# A minibinder against a ribonuclease P protein

Target, the ribonuclease P protein component from Ignavibacteria: MLLKTDNKHKRKLKSKKAIEEIFNSGKVVYSPDKKYRAHYLLHSNTDEFGVKFSVAVSKKAGNAVWRNRVKRLIRETNRLCNKELNDCCLQNKVELKIVFATNKINEKNSRKISLTDTQPPIEEILKRIKSGITSS

Starting design, a 94-residue helical minibinder: DEEEEEKLRKLLEKIKEKLYEIENYGLSLKKIAEIIAHLIEDVEDVLEDDDSELQKLLDDFQRQIEEAIDRGEEDASGIIKENSSKIREAIRRA

Modelled complex:
Amino acid sequence: MLLKTDNKHKRKLKSKKAIEEIFNSGKVVYSPDKKYRAHYLLHSNTDEFGVKFSVAVSKKAGNAVWRNRVKRLIRETNRLCNKELNDCCLQNKVELKIVFATNKINEKNSRKISLTDTQPPIEEILKRIKSGITSS
Amino acid sequence: DEEEEEKLRKLLEKIKEKLYEIENYGLSLKKIAEIIAHLIEDVEDVLEDDDSELQKLLDDFQRQIEEAIDRGEEDASGIIKENSSKIREAIRRA
């Protein structure tokens, strides 16, 4: 069924408890421009390898349209750029859980945001996370 | 799981109802963007994968409507027709 997801291709973080664990116990990476951050946690004792991710945008940051635009741009960047990271996780038999978040942007200071604005900082976050896995 | 299947069924019916409204009610592009944004939130609550075909189609629809607003377009009937058709086809295959 096209609406059902294939666990091999993409995995989403759904549990509020798992998201809280990532914020409380995970590592944090900021983009160089400080506009975005990611919290992430590795697990090696699991039966689900690869990258699971979610995107958190505060309701205070903007209206639903703006928030969904930012989430969409982060999801699109992750889809374009995370293949190497996901392959690395599969090869090393680890589960990587990432929560991407806005940091210093909101609708007032970033009303018009595009993929050109989003892709470089999110790519850098992904590269830094990958470097942490591959140097281990 | 029967509960997950019922949630999916209700989601798909809501999407079809909202597509009908978008196609037929003469709504402003701003209102259409709001409807799509809320549909995306509903999909996020039901589906486990942000890369599902339905999520991607709704993302693309939202992007095209936003671009039309940015260009100052008043008529997005082609965008609506093309994207509604893709989404209805994806629902039918489910």

The site was strongly basic. It included the target's Lys10 to Lys14, a strand around Phe53, and a helical stretch from Ala64 to Arg79 lined with arginines. The binder faced it mainly with helices 2 and 3 and the acidic loop between them.

Nothing was measured in a lab: every structure and outcome here was computed. Substituted residues are always the binder's, and the partners named for them are the target's.

## Helix 3 and the acidic loop

Trial 1 introduced Ser52→Met/Lys56→Trp/Glu66→Arg. Ser52 had grazed Leu3, Lys56 had rested against Arg79, and Glu66 had formed salt bridges with Arg69 and Arg72. The predicted grip on the target loosened greatly, and no reliable pose emerged. Placing an arginine opposite two arginines was a plausible cause, though the added bulk could also have contributed.

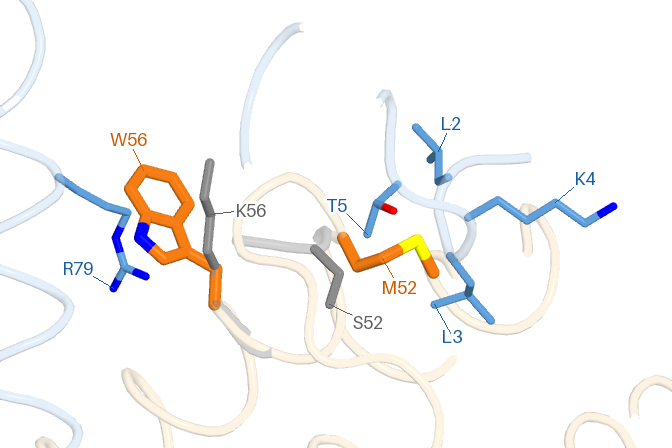
Lys56→Trp and Ser52→Met laid onto the earlier pose near target Leu3 and Arg79, with old side chains gray, new ones orange and target residues blue. The close-ups each come from a single predicted structure, whose polar contacts are dashed; the description keeps to bonds found in a majority of the models.

Trial 2 made Asp50→Glu/Gln62→Met. Asp50 had touched Lys12, Phe53 and Arg75, with a salt bridge to Lys12, while Gln62 had hydrogen-bonded to Arg72. The pair was predicted to benefit binding and was carried forward. Glu50 moved its salt bridge to Arg75, whereas Met62 only brushed Val65, Asn68 and Arg72. Glutamate's longer reach may have helped, but this trial could not separate the two.

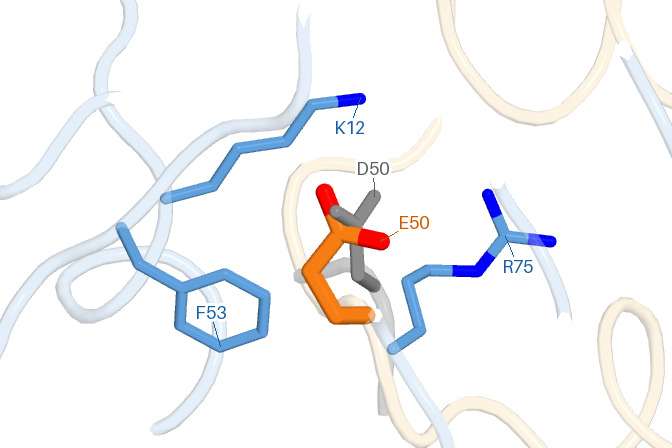
Asp50→Glu with target Lys12, Phe53 and Arg75.

Trial 3 combined Glu44→Asn/Glu48→Pro/Asp59→Asn. Glu44 had paired with Lys71 and Arg75, Glu48 had lain against Lys14, and Asp59 had touched Arg72 and paired with Arg75. Modelled binding was impaired. The pose shifted, neither asparagine held a steady contact, and Pro48 hardly reached Lys14. Removing three negative charges probably cost attraction to this basic surface.

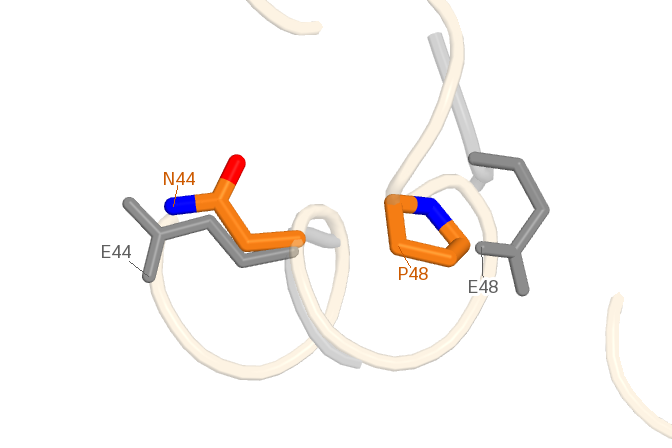
Glu48→Pro and Glu44→Asn, with the old binder laid onto the new pose and no target residue close enough to draw.

## The helices opposite the target's Asn68 and Arg72

Trial 4 made the single substitution Ile40→Gly, in helix 2, where isoleucine had pressed against Asn68. The computed result was a large gain, and this became the best design so far. Gly40 made no steady contact, but the binder shifted, adding contacts from its Glu34 to target Val65 and its Glu48 to target Lys12. Glycine usually destabilizes helices, so the benefit probably came from removing a side chain that had obstructed a better fit.

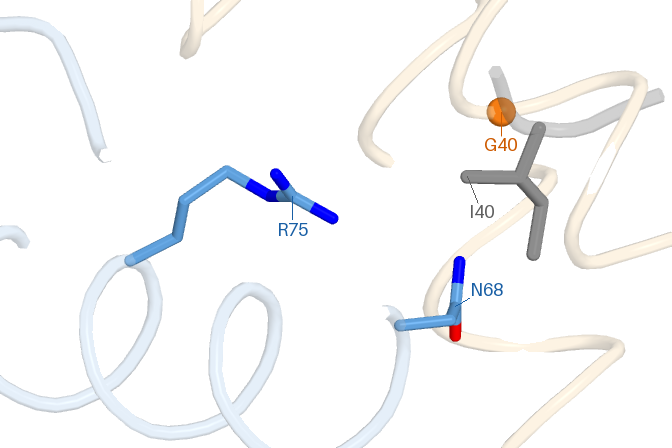
Ile40→Gly with target Asn68 and Arg75.

Trial 5 tested Asp59→Tyr/Arg93→Trp. Asp59 had held its salt bridge to Arg75, while Arg93, in helix 4, had no steady partner. The model suggested that the pair hindered recognition. Tyr59 lay against Asn68, Arg72 and Arg75, and Trp93 made a backbone hydrogen bond to Met1, but the binder's Glu50 lost target Ser54 and Val55. The new contacts apparently did not repay the lost charge pair and loop contacts.

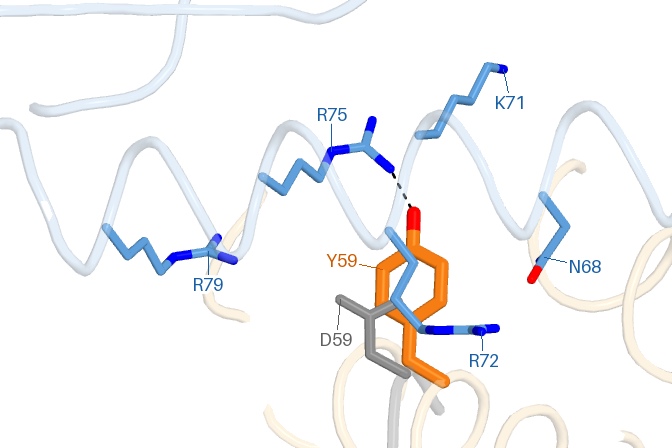
Asp59→Tyr with target Asn68, Arg72 and Arg75.

Trial 6 introduced Ala37→Tyr/Arg63→Gln. Ala37 had nestled against Ala64, Val65 and Asn68, and Arg63 had lain along Arg72. The predicted hold weakened sharply. Tyr37 reached Arg67 and Lys71, Gln63 had no steady contact, and the pose moved. The binder's Glu34, His38 and Glu41 lost target Val65, Ala64 and Arg67, respectively, suggesting that the ring had displaced helix 2.

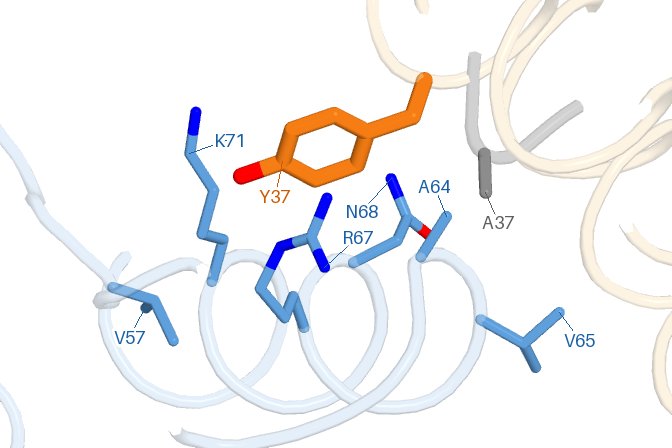
Ala37→Tyr with target Ala64, Val65, Arg67, Asn68 and Lys71.

Trial 7 made Glu44→Ala/Arg63→Leu/Glu66→Lys. Glu44 had bridged Lys71 and Arg75, Arg63 had touched Arg72, and Glu66 had bridged Arg69 and Arg72. Relative to the best design so far, the set was predicted to be highly detrimental, leaving no dependable pose. As in trial 1, a positive charge at position 66 may have repelled the arginines, here compounded by the loss of Glu44.

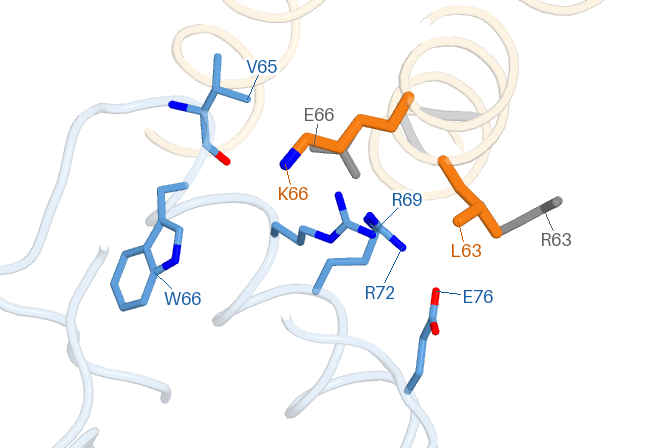
Glu66→Lys and Arg63→Leu laid onto the earlier pose near target Arg69, Arg72 and Glu76.

Trial 8 changed only Ala37→Leu, at the contact with Ala64, Val65 and Asn68. Severe impairment followed in the model. Leu37 kept Val65 and Asn68, but the binder shifted and lost the same three helix 2 contacts as in trial 6. With no other substitution involved, this suggested that there was room for little more than a methyl group.

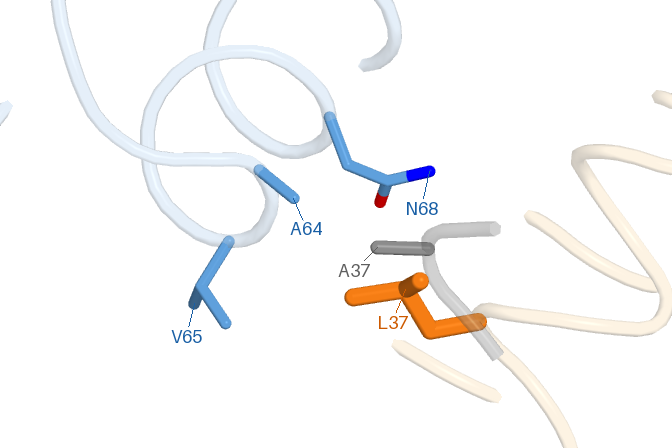
Ala37→Leu with target Ala64, Val65 and Asn68.

Trial 9 combined Glu34→Ile/Asp59→Gln/Arg63→Asn. Glu34 had touched Val65, Asp59 had paired with Arg75, and Arg63 had rested on Arg72. The prediction was a large loss. Ile34 still met Val65, Gln59 hydrogen-bonded to Asn68 and Arg72, and Asn63 only skimmed Arg72. Neutral hydrogen bonds may have been a poor replacement for the salt bridge, although no substitution was isolated.

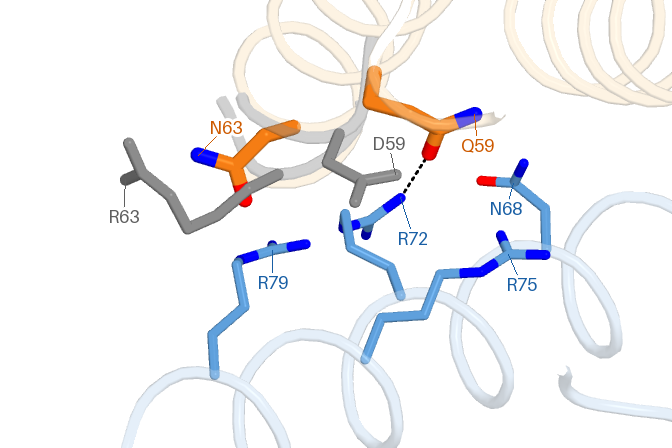
Asp59→Gln and Arg63→Asn with target Asn68, Arg72 and Arg75.

## Helix 4

Trial 10 made Arg93→Asp, at a position without a steady target contact. The model suggested that recognition was essentially unaffected, and the substitution was not kept. Asp93 found no partner either, so extra negative charge seemed to offer little away from the interface.

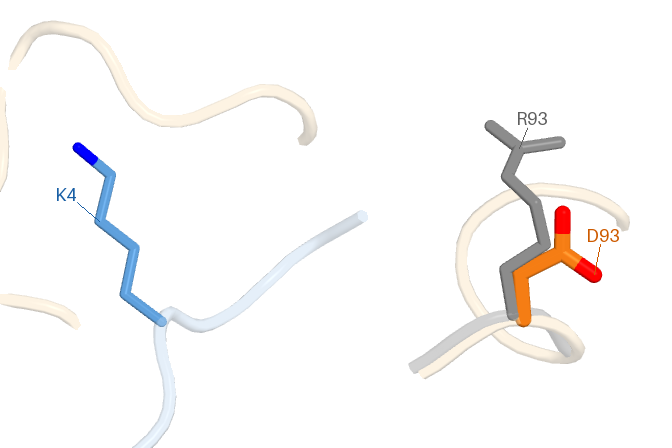
Arg93→Asp with target Lys4.

## The acidic loop and its flanking helices

Trial 11 tested Ala37→Gln/Glu48→Gln. Ala37 had sat against Ala64, Val65 and Asn68, and Glu48 against Lys12. The computed grip slackened greatly. Gln37 retained only Asn68, Gln48 met Lys14 instead, and the shifted binder again lost the contacts of its Glu34, His38 and Glu41. Aromatic, aliphatic and polar replacements for Ala37 had now all accompanied this disruption, pointing to size as the cause.

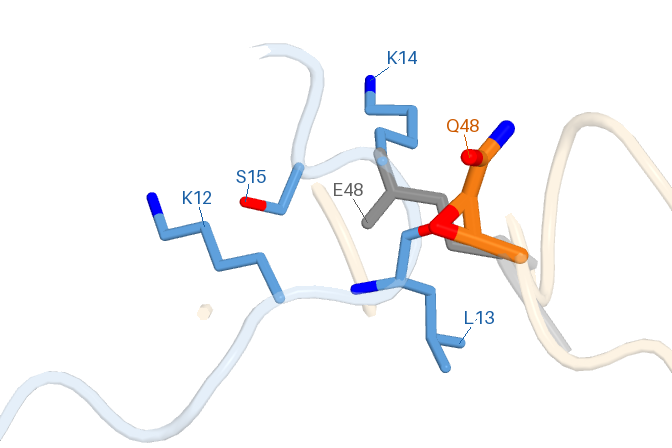
Glu48→Gln with target Lys12 and Lys14.

Trial 12 introduced Leu47→Glu/Asp49→Glu/Lys56→Gln. Leu47 had grazed Lys12, Asp49 had no steady partner, and Lys56 had lain against Arg79. The set was predicted to favor binding and became the best design so far. Glu47 made a backbone hydrogen bond to Lys14, Glu49 brushed that lysine, and Gln56 stayed against Arg79. Target Lys14 also gained a backbone hydrogen bond with the binder's Glu44 and a salt bridge with its Glu50. A more acidic loop and less repulsion near Arg79 could both have helped.

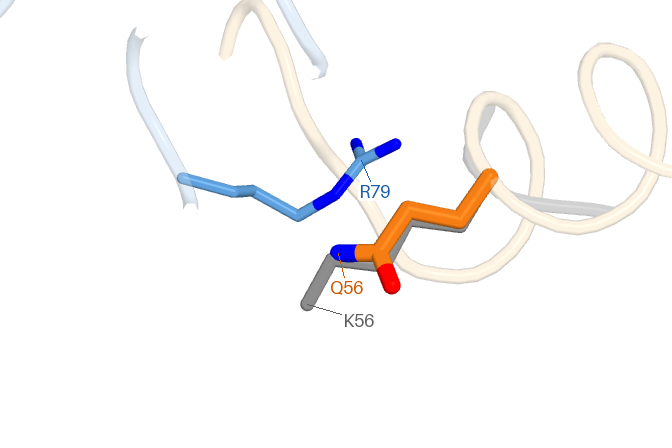
Lys56→Gln with target Arg79.

Trial 13 made Glu41→Lys/Glu50→Pro. Glu41 had paired with Arg67. Glu50 had bridged Lys14 and Arg75, lain along Phe53 to Val55, and hydrogen-bonded to the Val55 backbone. Predicted binding suffered. Lys41 scarcely reached Lys71, Pro50 kept only Phe53, and the binder's Glu44 lost its salt bridge to target Arg75. Losing either carboxylate could have accounted for the decline.

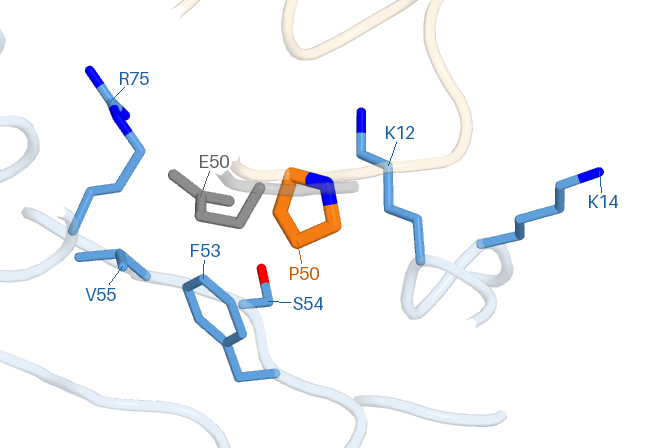
Glu50→Pro with target Lys14, Phe53, Val55 and Arg75.

Trial 14 reverted one residue, Glu50→Asp, shortening the side chain that had linked Lys14, Arg75 and the strand. The computed outcome was a loss. Asp50 kept Arg75, Ser54 and the hydrogen bond to Val55, but gave up Lys14 and Phe53, and the binder's Glu47 also lost target Lys14. Since the charge was unchanged, glutamate's extra methylene probably let it reach all these partners at once.

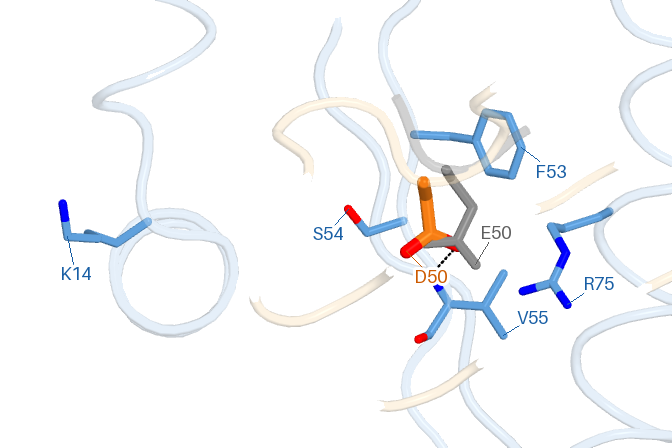
Glu50→Asp with target Lys14, Phe53, Ser54, Val55 and Arg75.

Trial 15 made Asp59→Glu, lengthening the acid that had touched Arg72 and paired with Arg75. The model suggested that this strongly hindered recognition. Glu59 kept both contacts and added a salt bridge to Arg79, but the pose shifted. The binder's Glu50 lost target Val55, and its Glu44 no longer lay against target Lys71. The longer side chain apparently gained a partner at the expense of the overall fit.

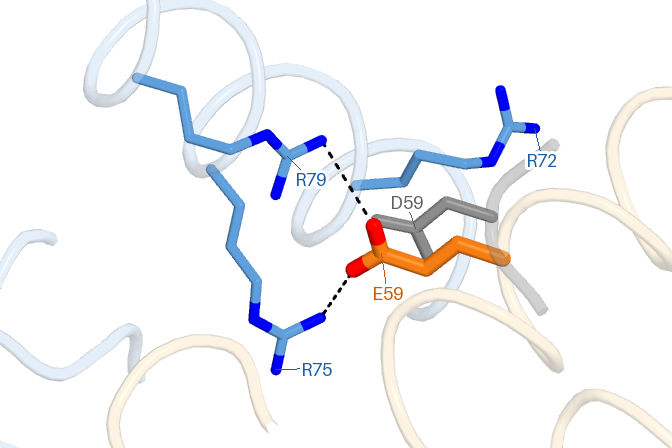
Asp59→Glu with target Arg72, Arg75 and Arg79.

Trial 16 combined Glu48→Asp/Asp59→Glu/Ala90→Phe. Glu48 had touched Lys10 and Arg11 and hydrogen-bonded to the Lys12 backbone, Asp59 had paired with Arg75, and Ala90 had no steady contact. The predicted hold was much weaker. Asp48 only grazed Lys12, Phe90 found no partner, and Glu59 again reached Arg79 while the binder's Glu50 lost its hydrogen bond to target Val55. Given trial 15, Glu59 alone might have explained the result.

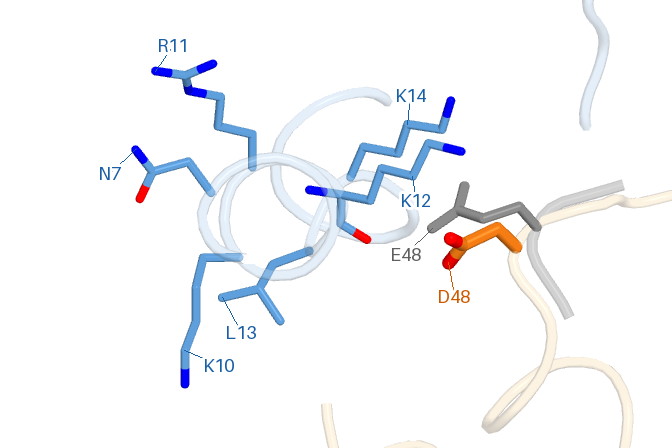
Glu48→Asp with target Lys10, Arg11 and Lys12.

## What the target wants from a binder

The best design overall came from trial 12. It carried Ile40→Gly/Leu47→Glu/Asp49→Glu/Asp50→Glu/Lys56→Gln/Gln62→Met and was predicted to bind far better than the start, with a confidently modelled interface.

Its sequence: DEEEEEKLRKLLEKIKEKLYEIENYGLSLKKIAEIIAHLGEDVEDVEEEEDSELQQLLDDFMRQIEEAIDRGEEDASGIIKENSSKIREAIRRA

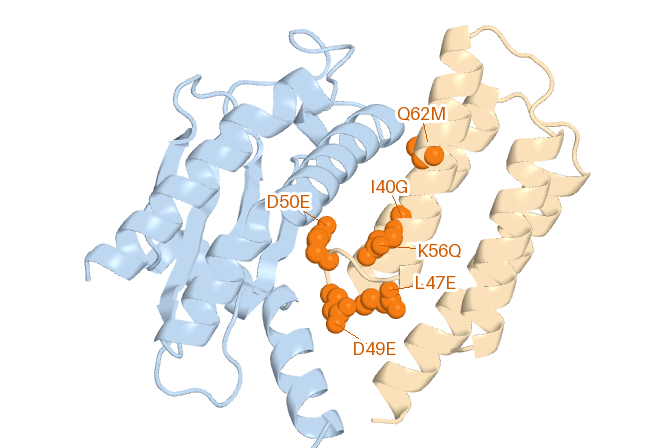
The final complex, with the target pale blue, the binder pale orange and side chains that differ from the start as orange spheres.

The predictions favored a closely fitting acidic face with small residues on helix 2. Binder Ala37 and Gly40 seemed to let that helix settle against the target's Ala64, Val65 and Asn68. Side-chain length mattered as well as charge: position 50 favored glutamate, reaching Lys14, Arg75 and the Val55 backbone, while position 59 favored the shorter aspartate beside Arg72 and Arg75.

The binder's other main contacts were Glu41 with Arg67, Glu44 with Lys71 and Arg75, Glu48 with Lys10 to Lys12, and Glu66 with Arg69 and Arg72. The predictions supported keeping these acids, although they were only replaced alongside other substitutions. Glu47, Glu49, Gln56 and Met62 likewise earned only shared credit.

The models disfavored bulk at binder positions 37 and 40, combinations that neutralized or reversed interface acids, and new contacts that pulled the rest of the interface out of place.